Side-chain recognition between a minibinder and a DUF523 protein

The starting design is a 65-residue minibinder with three helices, and the prediction finds no reliable way to seat it on its target, a DUF523 domain-containing protein from the bacterial candidate phyla. All structures and binding effects described here come from computation rather than experiment.

Target sequence: MGLSDPPVPRPVILISGCLLGLRCTWRGQAAGAWSQRFQSLIRAAREGGPVFIPACPEQLGGLPTPRPPAELMTSASRVLDGNGLVLNGKGEDVTAAYRRGAAEAVHLARVAGARLAVLKERSPSCGARAVHAGLFNGALAGGRGVAAEALHREGFIVLDEEEFLRLWRATPNWSGLDNPLPFLS

Starting binder: QSIWEQYSDRELRAELYRALNRLIAKGIFTLPGNIRESKERIVDALMADEELFEAFMAYAERAAQ

Modelled complex:
Amino acid sequence: MGLSDPPVPRPVILISGCLLGLRCTWRGQAAGAWSQRFQSLIRAAREGGPVFIPACPEQLGGLPTPRPPAELMTSASRVLDGNGLVLNGKGEDVTAAYRRGAAEAVHLARVAGARLAVLKERSPSCGARAVHAGLFNGALAGGRGVAAEALHREGFIVLDEEEFLRLWRATPNWSGLDNPLPFLS
Amino acid sequence: QSIWEQYSDRELRAELYRALNRLIAKGIFTLPGNIRESKERIVDALMADEELFEAFMAYAERAAQ
């Protein structure tokens, strides 16, 4: 950049905190190998990559860490509309916490100026394509988690960790990092 | 007063999902197709018909013992 040129702002991305190594999952753990991979990518990009803003919607909604695992009984869309239900493994209704956390994640993304969210797949808050089916037996169903759906409704691009890694690899030059829209048009 | 009138819609739905999940876990009830959508349809149907709701809850309590 020349002496008189303004610096190019780095794009801001909302990310599930466990993907950056925060121990915020229901077991009180990070996302394992994925968190190590993302931390390595960030270190290698130094000041050239995006700025990641971590959030755990379940913690933002007031749930403890660790906590009983939760699964959606209904679609996330129903949860956001007030006609849904999220139960944990003890049978407790945690729907209000999920709604609150989703709203906080949207608010944070807006305040930070993010347009893209990288969310942990299969999480009942963060799943981008699939979530557990509500049977507490490992079965999956298609659909988004509650925060992922809220962000999607508000016009954010929501990707899981694999989708984002592919985007990162397809964009080796981050010269447009001040605005990620060229990647998402 | 009936339980239908004593509890909120949300409380009644939560009980239906808990009961349905227990029946599925015991192998008494099997859902075709998309599990989440099937549960939603069943719960919506039971919430729309008080007599069916009461019959289902009575059945589920007996079968889950």

Each design is compared with the parent sequence, meaning the best one so far. Edits always refer to binder residues.

The first design, I3L/I28G/I35F, changes isoleucines in two loops and in helix 2, none with a defined partner in the undocked parent sequence. Binding is predicted to stay about the same, and the edits are dropped. F35 rests against target L135, while L3 and G28 find no lasting contact. That hydrophobic contact apparently brings no net benefit in this combination.

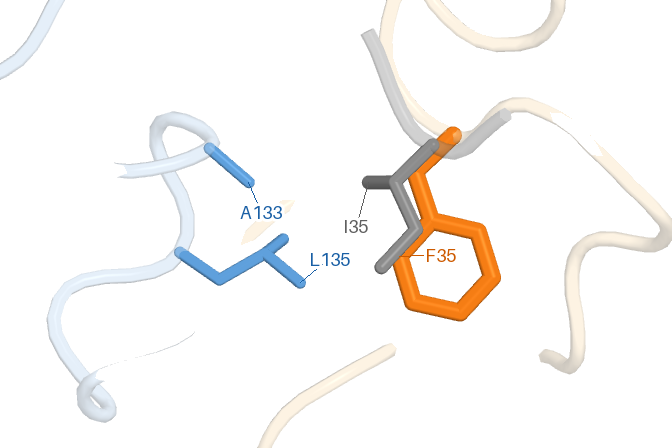
The I35F edit beside target A133 and L135, with the old side chain gray, the new one orange and target residues blue. Dashes in these pictures mark polar contacts in a single prediction; the text goes by what most predictions agree on, which may be fewer bonds.

R36D reverses a charge in helix 2, where the arginine has no established contact. The edit is expected to hurt. The binder still lacks a credible placement, so no particular interaction explains the loss.

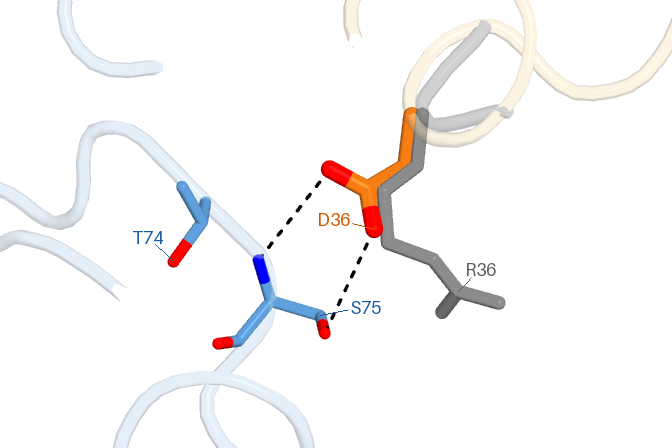
R36D near target T74 and S75, with the old binder laid onto the new pose.

Y17E trades an aromatic ring in helix 1, also without a known partner, for a carboxylate. It is predicted to diminish binding. Docking remains uncertain, though losing a broad surface for packing is a plausible cost.

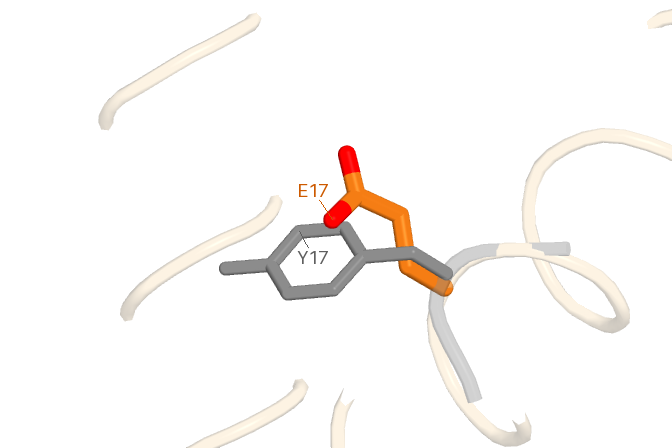
Y17E, with the old binder laid onto the new pose and no target residue close enough to draw.

I35F now appears alone, enlarging a helix 2 side chain that has no assigned contact. The edit is predicted to be tolerated, without a gain. With no dependable binding mode, the contact seen earlier for F35 is not confirmed, and the parent sequence stands.

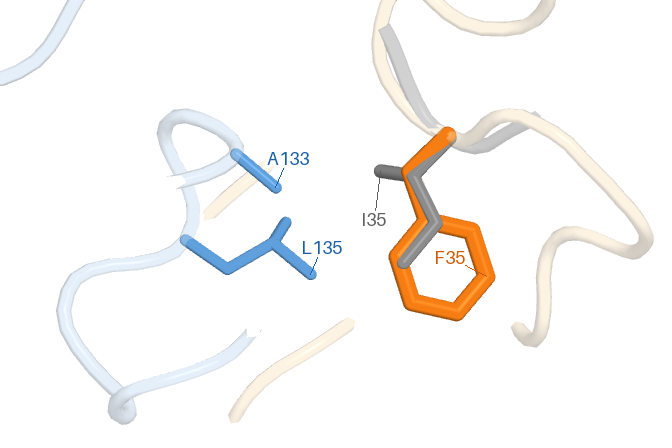
I35F with target A133 and L135.

E40Q removes a negative charge from helix 2 while keeping the shape of a residue whose partners are undefined. The prediction is that this hurts. The complex stays unresolved and offers no structural explanation.

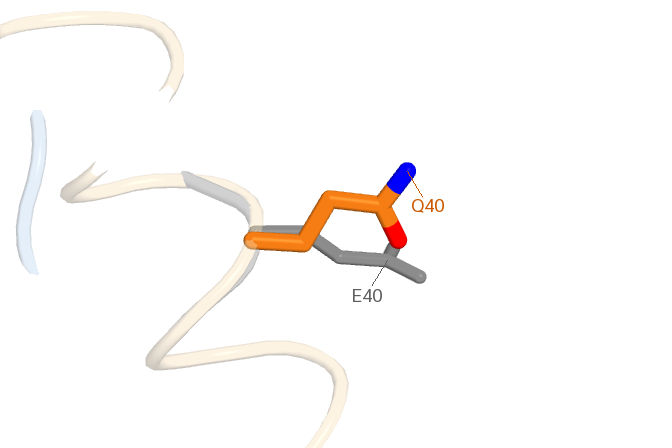
E40Q, with the old binder laid onto the new pose and no target residue within drawing range.

R13A/A14S/D44L shortens an arginine and adds a hydroxyl in helix 1, and makes an acid hydrophobic in helix 2. None of the original residues has a settled contact. Together the edits are predicted to be damaging. Again no trustworthy pose emerges, and the loss cannot be assigned to any one of them.

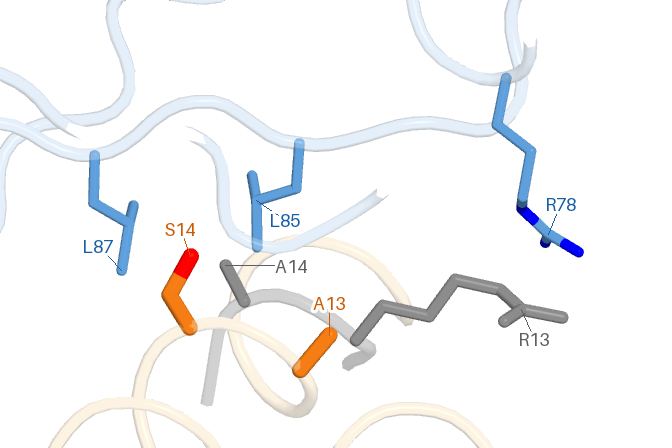
R13A and A14S with target R78, L85 and L87.

R13M puts a flexible, uncharged side chain in place of the helix 1 arginine, which has no defined partner. This edit is predicted to boost binding greatly, and it enters the parent sequence. The binder now docks, with M13 just grazing target N83, G84 and L85. Such light contact hardly explains so large an effect. Removing a positive charge near target R78 may let the whole face settle, while methionine supplies nonpolar reach. Alanine also removed that charge, but it is shorter and came with other edits.

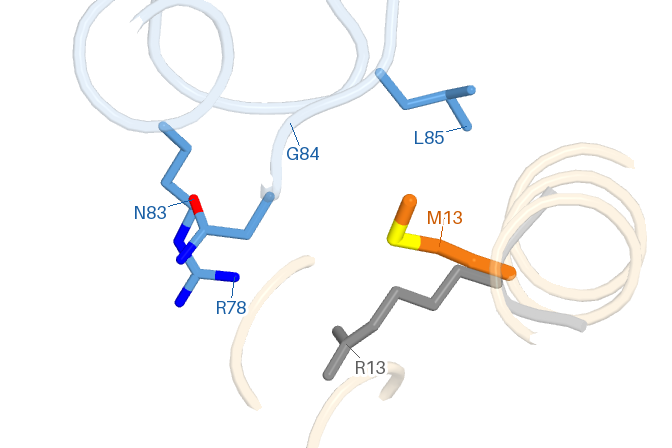
R13M with target R78, N83, G84 and L85.

In the docked parent sequence, binder R36 lies against target T74 and hydrogen-bonds to the backbone of H132 and G142. R36I replaces it with a branched hydrocarbon. The edit is expected to help and is carried forward. I36 packs against target T74, A133 and A141, while binder N34 gains a hydrogen bond to the G142 backbone and binder E40 gains one to target S75. These small target side chains seem to suit a compact nonpolar partner, which would also fit the earlier result with aspartate. The arginine's hydrogen bonds appear replaceable when neighbours can form others.

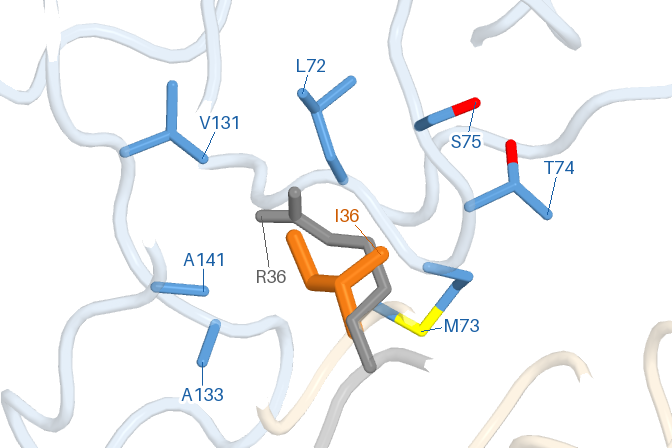
R36I among target L72, M73, T74, S75, V131, A133 and A141.

R10M/K39G/E40Q alters a set of charged interface residues. In helix 1, R10 forms a salt bridge with target D93, hydrogen-bonds to the G84 backbone, and both bonds to and packs against T95. In helix 2, K39 bonds to the backbone of target A133 and G134 and leans on L135. E40 packs against target T74 and R78, pairs with the R78 charge, and hydrogen-bonds to S75, including its backbone. The combination is predicted to diminish binding. M10 only brushes target G82, N83 and G84, and G39 loses steady contact. Q40 keeps the packing and the backbone bond but gives up the salt bridge and the other S75 bond. Lost polar pairing is a likely cause, although the shares of the edits cannot be separated.

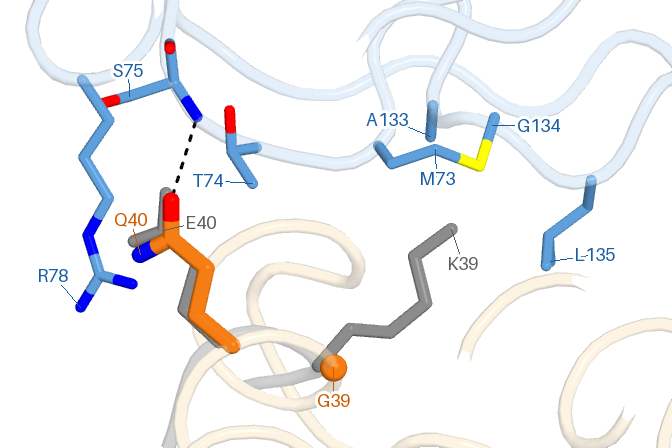
K39G and E40Q with target M73, T74, S75, R78, A133, G134 and L135.

K39Y changes only the lysine that reaches target A133, G134 and L135. A large loss of binding is predicted. Y39 still packs against L135, but the backbone hydrogen bonds disappear. Lysine's flexible chain and terminal amine probably serve the loop's carbonyl oxygens in a way that neither a rigid ring nor glycine can.

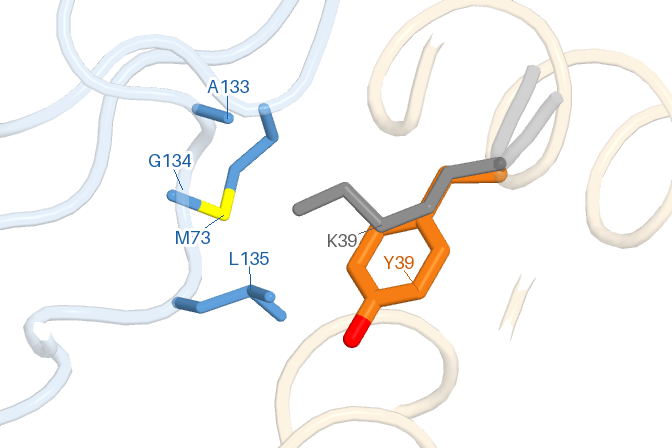
K39Y beside target M73, A133, G134 and L135.

I36K/E40R/D44E acts along helix 2, where I36 contacts target T74, A133 and A141, E40 engages T74, S75 and R78, and D44 also forms a salt bridge with R78. The design is predicted to be severely damaging. The binder no longer has a reliable pose. A charge on the nonpolar patch and an arginine facing target R78 are both plausible causes, and the effect of lengthening D44 remains unknown.

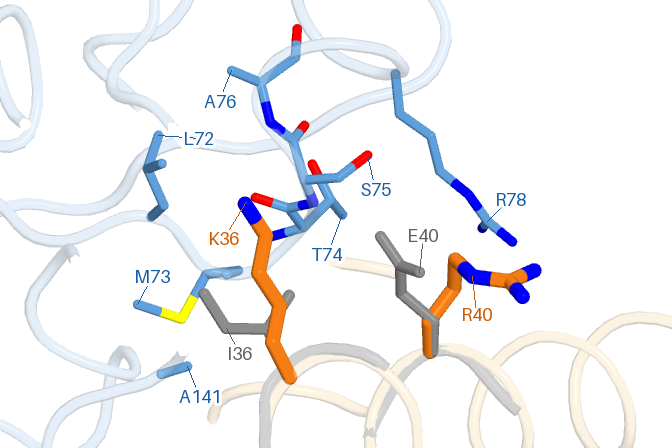
I36K and E40R near target L72, M73, T74, S75, A76, R78 and A141, with the variant laid onto the earlier pose.

R22K/A25R/E61K changes two positions in helix 1 and one in helix 3, none in steady contact with the target. The set is predicted to be advantageous and joins the parent sequence. R25 lightly touches target L135, whereas K22 and K61 remain unengaged. The contacts do little to explain the gain. Added positive charge or an effect on the binder's fold could contribute, but no single edit can be credited.

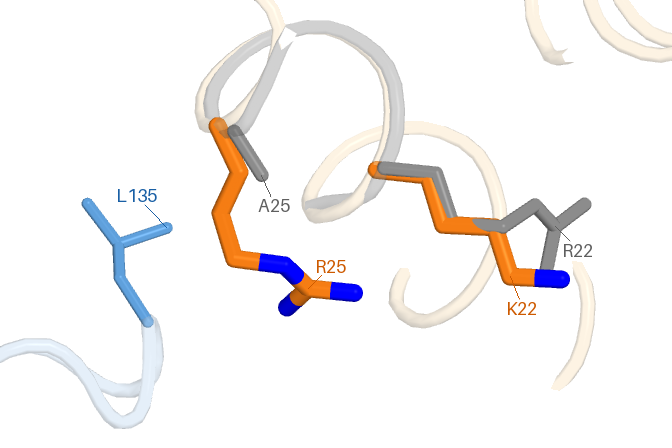
R22K and A25R with target L135.

E40W places a bulky aromatic group where glutamate packs against target T74 and R78, bonds to S75 and forms its salt bridge. It is expected to hurt badly. W40 retains the packing but none of the polar interactions. Since every design replacing E40 fares worse, even with the similarly shaped glutamine, the carboxylate itself seems to matter.

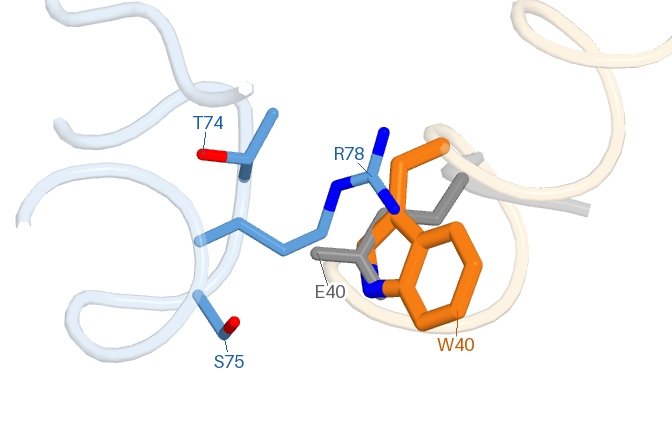
E40W with target T74, S75 and R78.

I24V trims a carbon from a helix 1 residue that rests on target L135. Predicted binding is essentially unchanged, and the parent sequence keeps isoleucine. V24 reaches the same leucine, suggesting that either branched side chain can cover it.

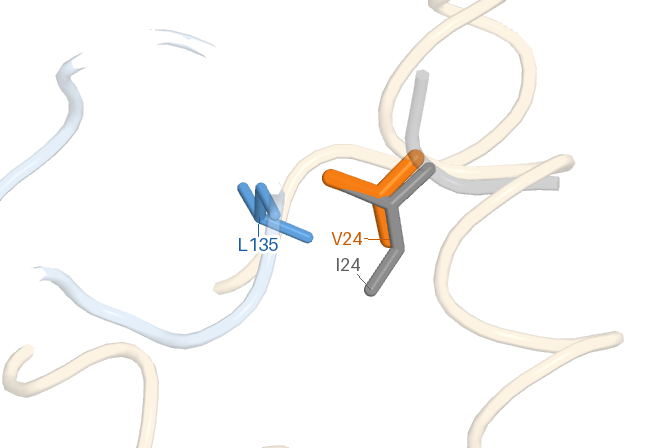
I24V beside target L135.

I3L/A19R/L52G edits the opening loop, helix 1 and helix 3 at positions with no sustained target contact. The changes are predicted to be tolerated but bring no advantage, and they are not kept. The new residues also stay clear of the target, which probably accounts for the neutral result.

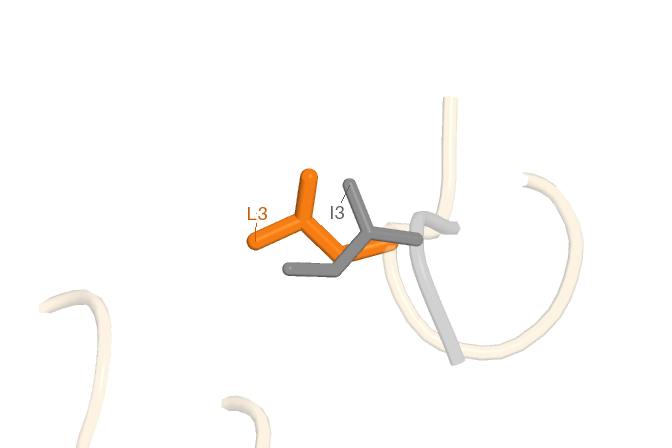
I3L, with no target residue close enough to draw.

The best design overall carries R13M/R22K/A25R/R36I/E61K. It has a confidently modelled interface and is predicted to bind far better than the starting design.

Final binder: QSIWEQYSDRELMAELYRALNKLIRKGIFTLPGNIIESKERIVDALMADEELFEAFMAYAKRAAQ

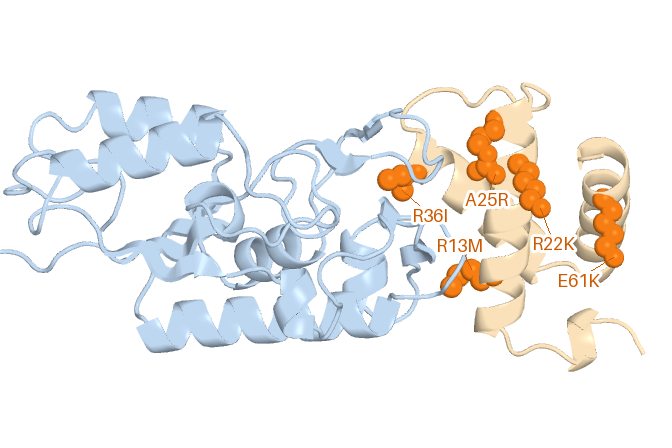
The final complex, with the target pale blue, the binder pale orange and side chains that differ from the start as orange spheres.

For this target, the predictions favor nonpolar packing framed by well-matched polar groups on binder helices 1 and 2. Uncharged M13 lies on target L85, Y17 covers M73, T74 and L85, and I36 fits against T74, A133 and A141. Binder I24 and I35 meet target L135 and appear more forgiving, with valine tolerated at 24 and phenylalanine neutral at 35 in the undocked background.

Among the polar positions, the clearest preferences are for glutamate at 40, facing target S75 and R78, and lysine at 39, which in the final model bonds to the A133 backbone. Binder D44 also pairs with target R78, and R10 with D93 and T95, though neither was edited alone. Binder R18, N21 and N34 add hydrogen bonds to the backbone of target G91, G134 and G142, respectively. The predictions argue against arginine at 13, charge at 36, an acid at 17, and aromatic replacements at 39 or 40 that preserve packing at the expense of hydrogen bonds and charge pairing.